# A minibinder at the strand edge of an acyl-CoA synthetase

The target was an acyl-CoA synthetase from Alphaproteobacteria, possibly a single domain of it. Its site comprised an exposed strand with neighbouring helices and loops. All structures and binding effects were computed, and none was measured experimentally.

Target sequence: MAKLHELAKVIRSKNAGALLLTLDIMFDNEEAYRTVFDSGVLSPRKIASLYNLSDNQVEIIAFEVALAIKITIPRHTTAGSPGDSDVYGAQQHAPLLDLEITSG

Starting 91-residue binder: GLRYTFEQRGEHVRLRARFRSERGDLVTAEAVKLDAPAVPLTPAGERPYFFRLRYFVRGRLYEDHFIYRAKRIDPRELAEIVRVLVESTLN

Modelled complex:
Amino acid sequence: MAKLHELAKVIRSKNAGALLLTLDIMFDNEEAYRTVFDSGVLSPRKIASLYNLSDNQVEIIAFEVALAIKITIPRHTTAGSPGDSDVYGAQQHAPLLDLEITSG
Amino acid sequence: GLRYTFEQRGEHVRLRARFRSERGDLVTAEAVKLDAPAVPLTPAGERPYFFRLRYFVRGRLYEDHFIYRAKRIDPRELAEIVRVLVESTLN
Repeated sequence: MAKLHELAKVIRSKNAGALLLTLDIMFDNEEAYRTVFDSGVLSPRKIASLYNLSDNQVEIIAFEVALAIKITIPRHTTAGSPGDSDVYGAQQHAPLLDLEITSG
Repeated sequence: GLRYTFEQRGEHVRLRARFRSERGDLVTAEAVKLDAPAVPLTPAGERPYFFRLRYFVRGRLYEDHFIYRAKRIDPRELAEIVRVLVESTLN
């Protein structure tokens, strides 16, 4: 029903060194946080499936007090030309952002 | 505390912030709005705003990108988001 980007207040992508990508998903209310977290959509298996990774390459940490979820995964080292588009490169995680949350 | 300045000229939006992190590090940060593909509004009339975030702390320069969902850009809210994102990096 709802997509992840419609429930989250902030979604951040960040390079963690040369080989890792982290995503922070932050909510401004507990209901949205619980809806996303309890749905199970943000699981190592689902994330690995979306990015052609093994489950053990995905780290997901929830910060319930902060209403936030952090996902750490390997990034593709063969991603587009270095001189191309930083904005569009940063959106390589768009399939994750468009995930549908089925609890509602 | 958190100090910031906010500039908006047409579609150009820039927020600069200075603060001391929870662990005592001095942070200087800048968020600049980017062009973004059209996305449907939420039922509450909110839209995503895309930002490039650059910040300097402990002798290192960081660059992040984030999406901020709101009806309109609220400078105080944006400044607090910047602080939260930096703290997440430092923790």

The binder's fifth strand paired with the target strand from Lys9 to Ser13, and its helix lay against target Val10 and Arg12. Each variant was made from the best design so far, the parent. Residues below belong to the binder unless marked as the target's.

## The paired strand and adjoining helix

The first variant combined L61D, I67Y and Y68W. Leu61 had no steady contact, Ile67 touched target Leu97, and Tyr68 touched target Lys9. Predicted binding was essentially unchanged. Tyr67 added target His93 while Leu85 lost target Val10, possibly an even trade.

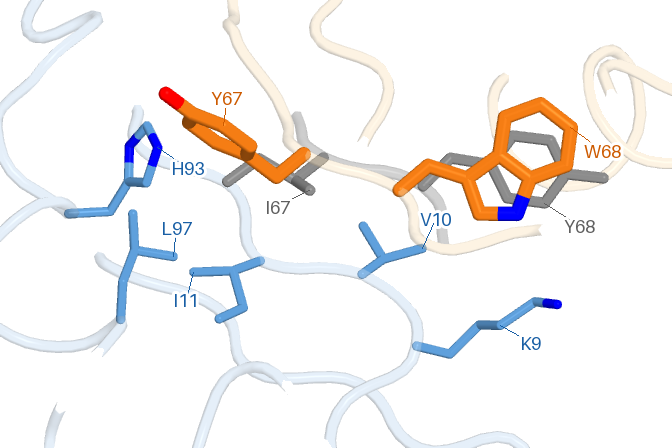
I67Y and Y68W near target Lys9, His93 and Leu97, with old side chains gray, new ones orange and target residues blue. Throughout, dashed lines are the polar contacts of just the one model drawn; some don't hold up in repeat predictions, and the text doesn't count them.

D64T, E77L and L85K replaced the salt-bridge partners of target Arg12 and Lys9, and a leucine against target Val10 and Arg12. The modelled interaction became much weaker, with no reliable pose. Removing two acids and adding a lysine probably suited this basic surface poorly.

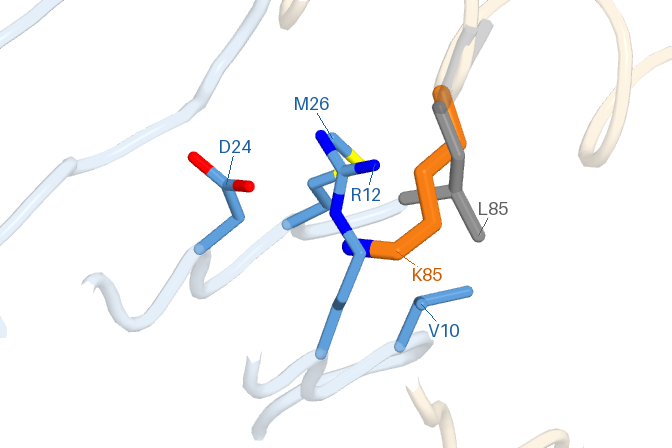
L85K, overlaid on the parent's pose, near target Val10, Arg12 and Met26.

Phe50 grazed target Gln91, while Phe66 and Leu85 covered target Val10 and Arg12. Together, F50Y, F66V and L85A were predicted to impair binding severely. The binder could not be placed confidently, perhaps because two smaller side chains hollowed out one hydrophobic patch.

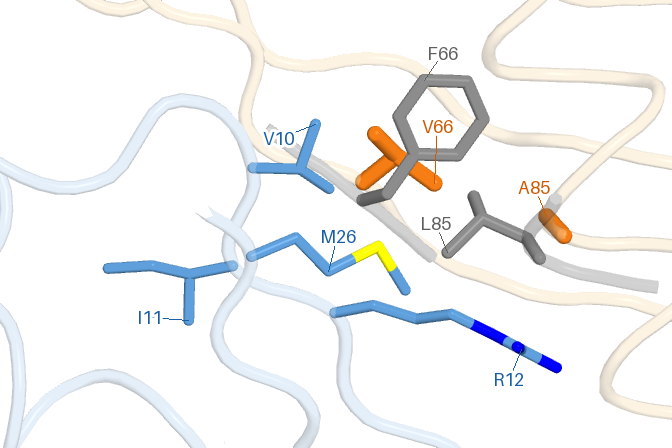
F66V and L85A beside target Val10, Arg12 and Met26.

F56R and L61D, at positions without steady contacts, accompanied I67Y beside target Leu97. This variant was predicted to strengthen binding and became the parent. Tyr67 additionally reached target His5 and Ile11, Val39 met target His5, and Phe50 met target His93. The ring may have filled this space better, although its contribution was not isolated here.

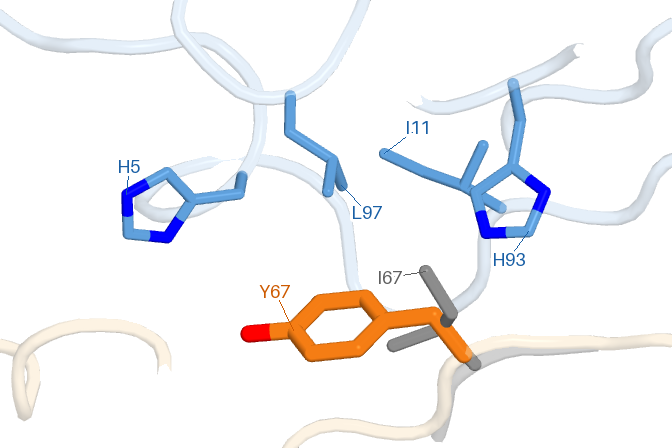
I67Y among target His5, Ile11 and Leu97.

F66L and L85V trimmed residues over target Val10 and Arg12, while Y67F removed a hydroxyl near target His5. Modelled binding stayed about level, and the parent was retained. Target Val10 lost both contacts, but Val85 still reached target Met26, and Phe67 kept the ring's packing and added target His93, possibly compensating.

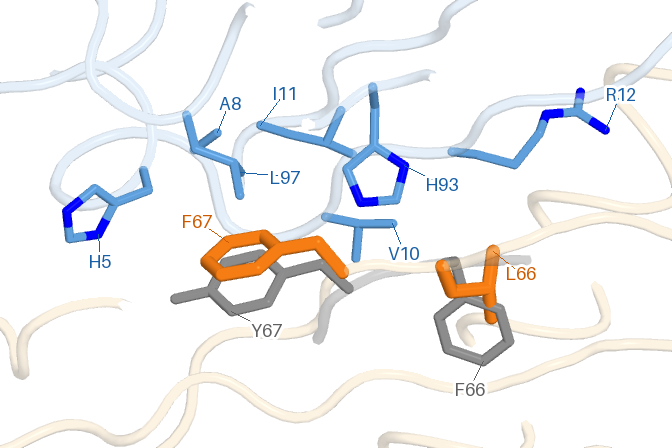
Y67F and F66L near target His5, Val10, Ile11 and Arg12.

Next came H65N, E77D and L85Q. His65 had touched target Ala90, Glu77 target Lys9, and Leu85 target Val10, Arg12 and Met26. Binding was predicted to weaken sharply, and no dependable pose emerged. A polar glutamine in the hydrophobic patch was one plausible cause among the three.

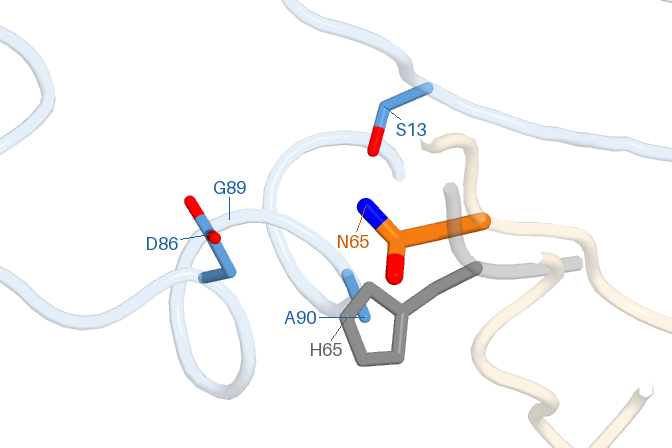
H65N near target Ser13 and Ala90.

## The long loop and the strand's side chains

A36L and A44G changed loop alanines lacking steady contacts, and Y68W enlarged the ring against target Lys9. The modelled interaction grew stronger, and all three were carried forward. Leu36 and His65 met target Gln91, Phe50 shifted to target Leu97, and Glu46 formed a salt bridge with target Lys9. Trp68 gained no partner, so the loop may have settled differently, but credit could not be divided.

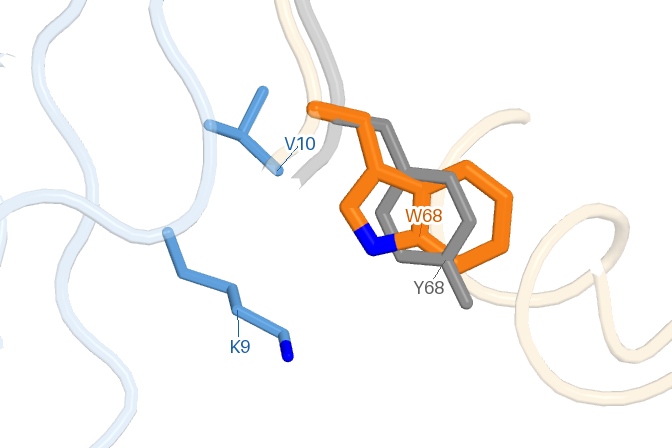
Y68W beside target Lys9 and Val10.

Glu63 only brushed target Lys14 and Asn15. E63M alone was predicted to weaken binding greatly. Methionine made no steady contact, and His65 lost target Gln91. The acid may have attracted the nearby lysine, since charges act beyond touching distance.

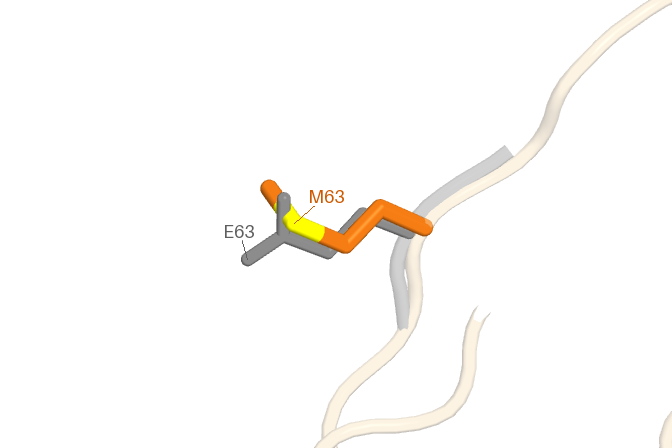
E63M, with no target residue close enough to draw.

Y67I removed a tyrosine that now hydrogen-bonded to target His5 and lay against it, as well as target Ile11 and Leu97. The modelled interaction became far weaker. Isoleucine preserved strand pairing and touched target His93 and Leu97, but its side chain missed target His5 and Ile11. This single mutation suggested that spanning those two residues mattered.

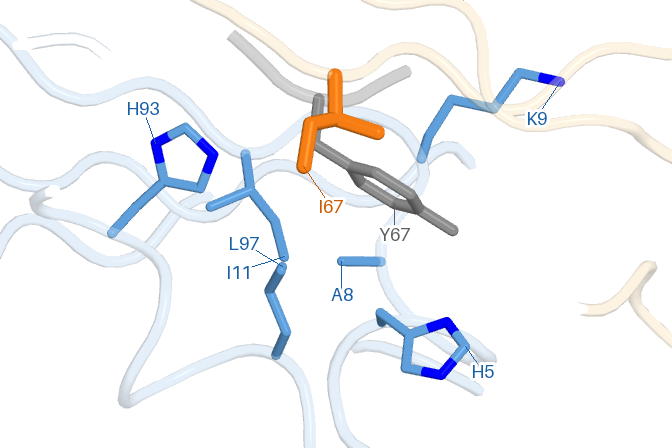
Y67I among target His5, Ile11, His93 and Leu97.

L41A, P43A and H65F replaced a leucine without steady contacts, a proline against target Glu6, and a histidine hydrogen-bonded to the backbone of target Ala90. They were predicted to impair binding markedly. Ala43 lost its contact, and Phe65 lost that hydrogen bond and target Gln91. Phenylalanine's lack of polar ring atoms may have contributed.

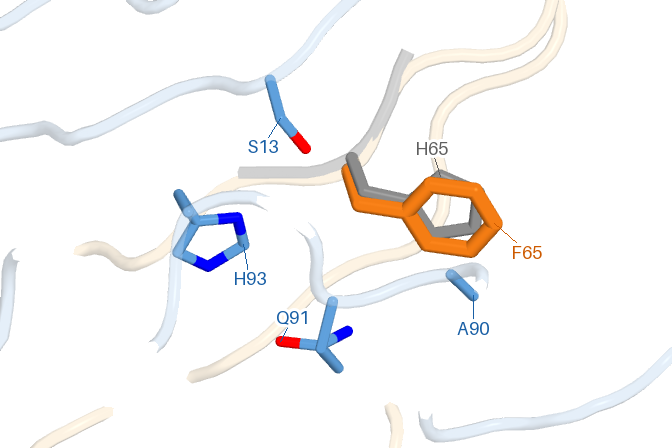
H65F near target Ser13, Ala90 and Gln91.

Y67R exchanged the ring spanning target His5 and Ile11, alongside L41D, at a position without steady contacts, and E77M, where glutamate now only skimmed target Lys9. Predicted binding weakened greatly. Arg67 still hydrogen-bonded to target His5 but no longer lay against target Ile11, suggesting that a polar contact was insufficient, although the other charge changes could also have mattered.

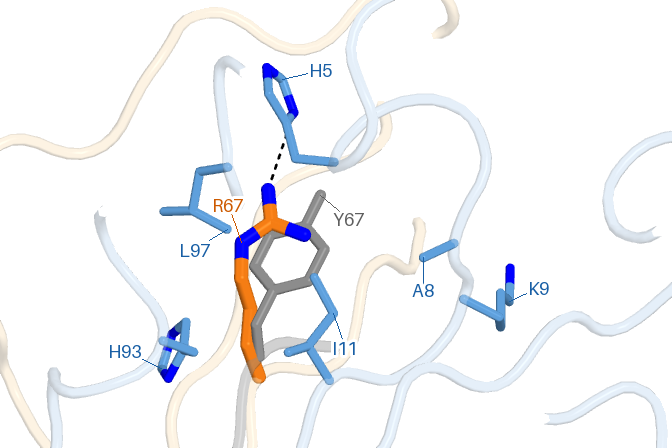
Y67R among target His5, Ile11 and Leu97.

A70I enlarged a residue in marginal contact with target Lys9. The modelled interaction became much weaker. Isoleucine remained equally marginal, while Leu36 and His65 lost target Gln91 and Phe50 lost target Leu97. Its branched bulk may have shifted the binder's seating.

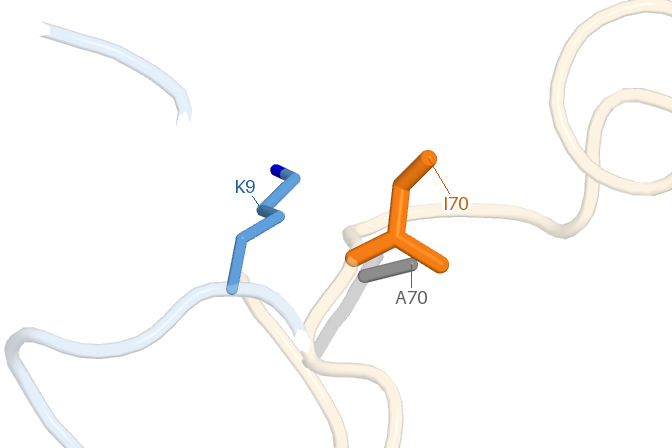
A70I beside target Lys9.

## The basic ridge and its flanks

D64T and T89Y altered two polar partners of target Arg12, while R69S shortened an arginine hydrogen-bonded to the target backbone at His5, Leu7 and Ala8. The combination was predicted to impair binding severely and yielded no trustworthy pose. Anchors at both ends of the paired strand had probably been lost together.

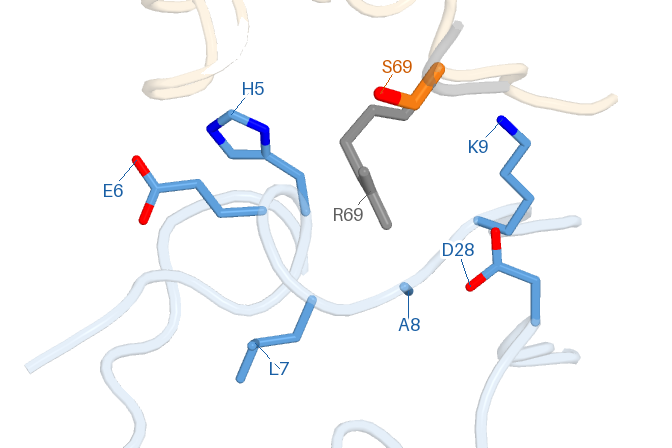
R69S near target His5, Leu7 and Ala8.

L85V, now alone, shortened the helix residue against target Arg12 and Met26. Modelled binding weakened substantially. Valine lost target Met26 and the backbone hydrogen bond to target Arg12. Both had survived in the earlier, neutral variant containing Val85, so tolerance of valine apparently depended on its surroundings.

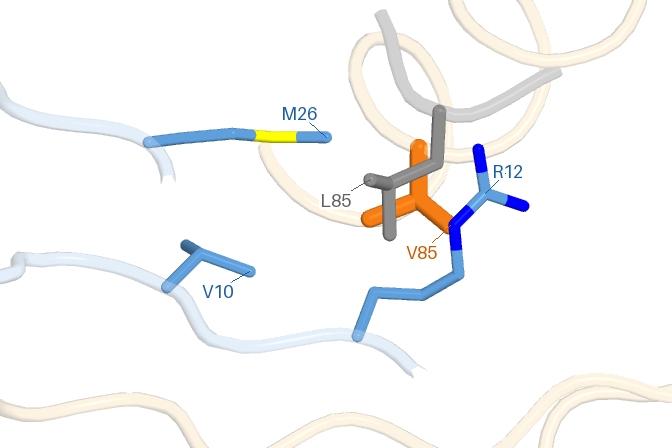
L85V near target Val10, Arg12 and Met26.

L41F, E63I and Y67V changed the unengaged loop leucine, the acid near target Lys14, and the ring against target His5. Binding was predicted to weaken greatly. Phe41 found no steady partner, Ile63 grazed target Tyr88, and Val67 retained only target Ile11. The single mutations at 63 and 67 suggested that either loss could have sufficed.

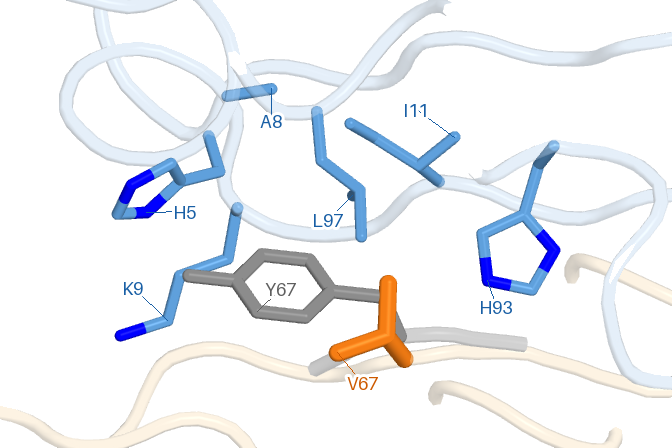
Y67V among target His5, Ile11 and Leu97.

E46M removed the loop's salt bridge to target Lys9. It was predicted to improve binding and was kept. Met46 made no steady contact, Leu36 lost target Gln91, and Arg69 gained a hydrogen bond to the backbone of target Glu6 while losing one to target Lys9. These contacts did not clearly explain the gain, although exposed salt bridges often barely repay the cost of shedding water.

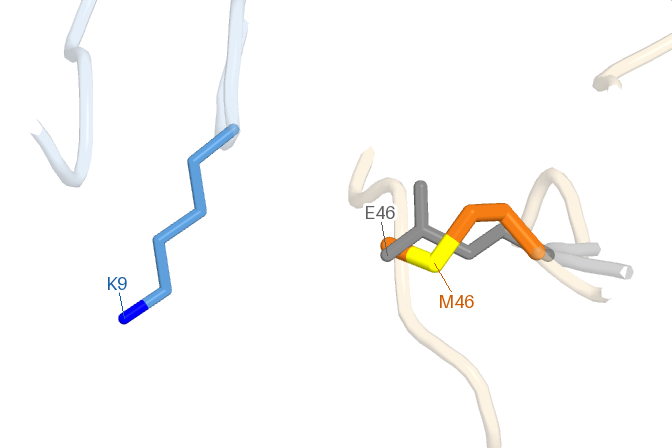
E46M near target Lys9.

Ala38 touched target Val87, Tyr67 target His5, Ile11 and Leu97, and Trp68 target Lys9. With A38P, Y67V and W68Y, the modelled interaction became far weaker. Tyr68 kept its partner, but Pro38 lost contact, Val67's side chain reached only target His93, and Leu36 and Phe50 left target Tyr88. Both loop and strand packing probably suffered.

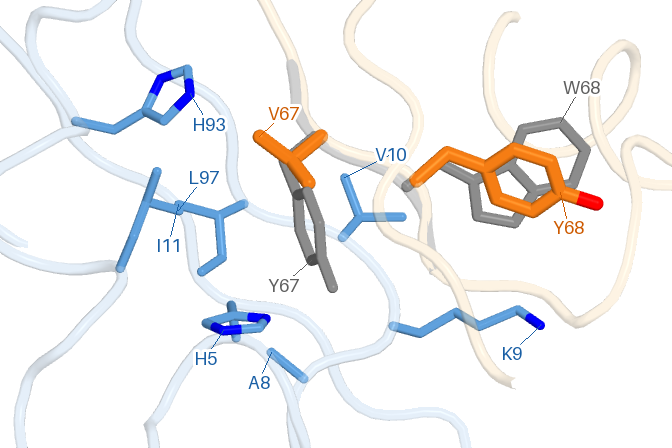
Y67V and W68Y near target His5, Lys9 and Ile11.

L41A, M46E and H65F replaced a leucine skimming target His5 and Glu6, the unengaged methionine, and the histidine against target Gln91. They were predicted to impair binding heavily. The salt bridge from position 46 returned, and Phe65 touched target Ala90 instead. Undoing E46M probably contributed, and the other two mutations had already appeared together in a much weaker prediction.

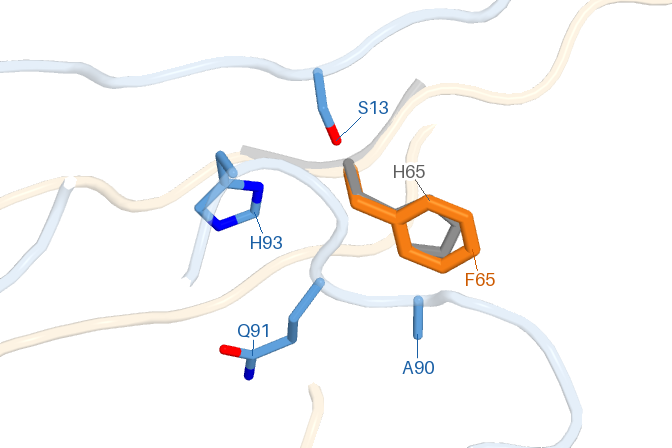
H65F beside target Ala90, Gln91 and His93.

## The assembled interface

The best design was the E46M variant, which also carried A36L, A44G, F56R, L61D, I67Y and Y68W. Its predicted binding was far stronger than that of the starting design, and its interface was modelled confidently.

Final sequence: GLRYTFEQRGEHVRLRARFRSERGDLVTAEAVKLDLPAVPLTPGGMRPYFFRLRYRVRGRDYEDHFYWRAKRIDPRELAEIVRVLVESTLN

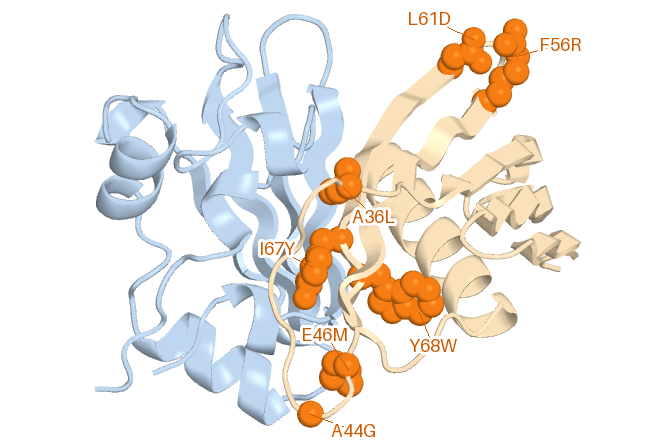
The final complex, with the target pale blue, the binder pale orange and mutated side chains as orange spheres.

The predictions favored a strand paired through binder positions 65, 67 and 69 with target Ser13, Ile11 and Lys9. The clearest side-chain preferences were an aromatic ring at 67 spanning target His5 and Ile11, leucine at 85 reaching target Arg12 and Met26, glutamate at 63, a small residue at 70, and methionine over glutamate at 46.

Combined mutations gave less direct support for acids at 64 and 77 facing target Arg12 and Lys9, histidine at 65, a sizeable hydrophobic residue at 66, and arginine at 69 to bond with the target backbone. Loop residues 36 to 40 added nonpolar packing around target Val87 and Tyr88. The predictions disfavored stripping acids from the paired strand, adding bulk at 70, replacing the ring at 67 with aliphatic or charged residues, and making 85 small or polar.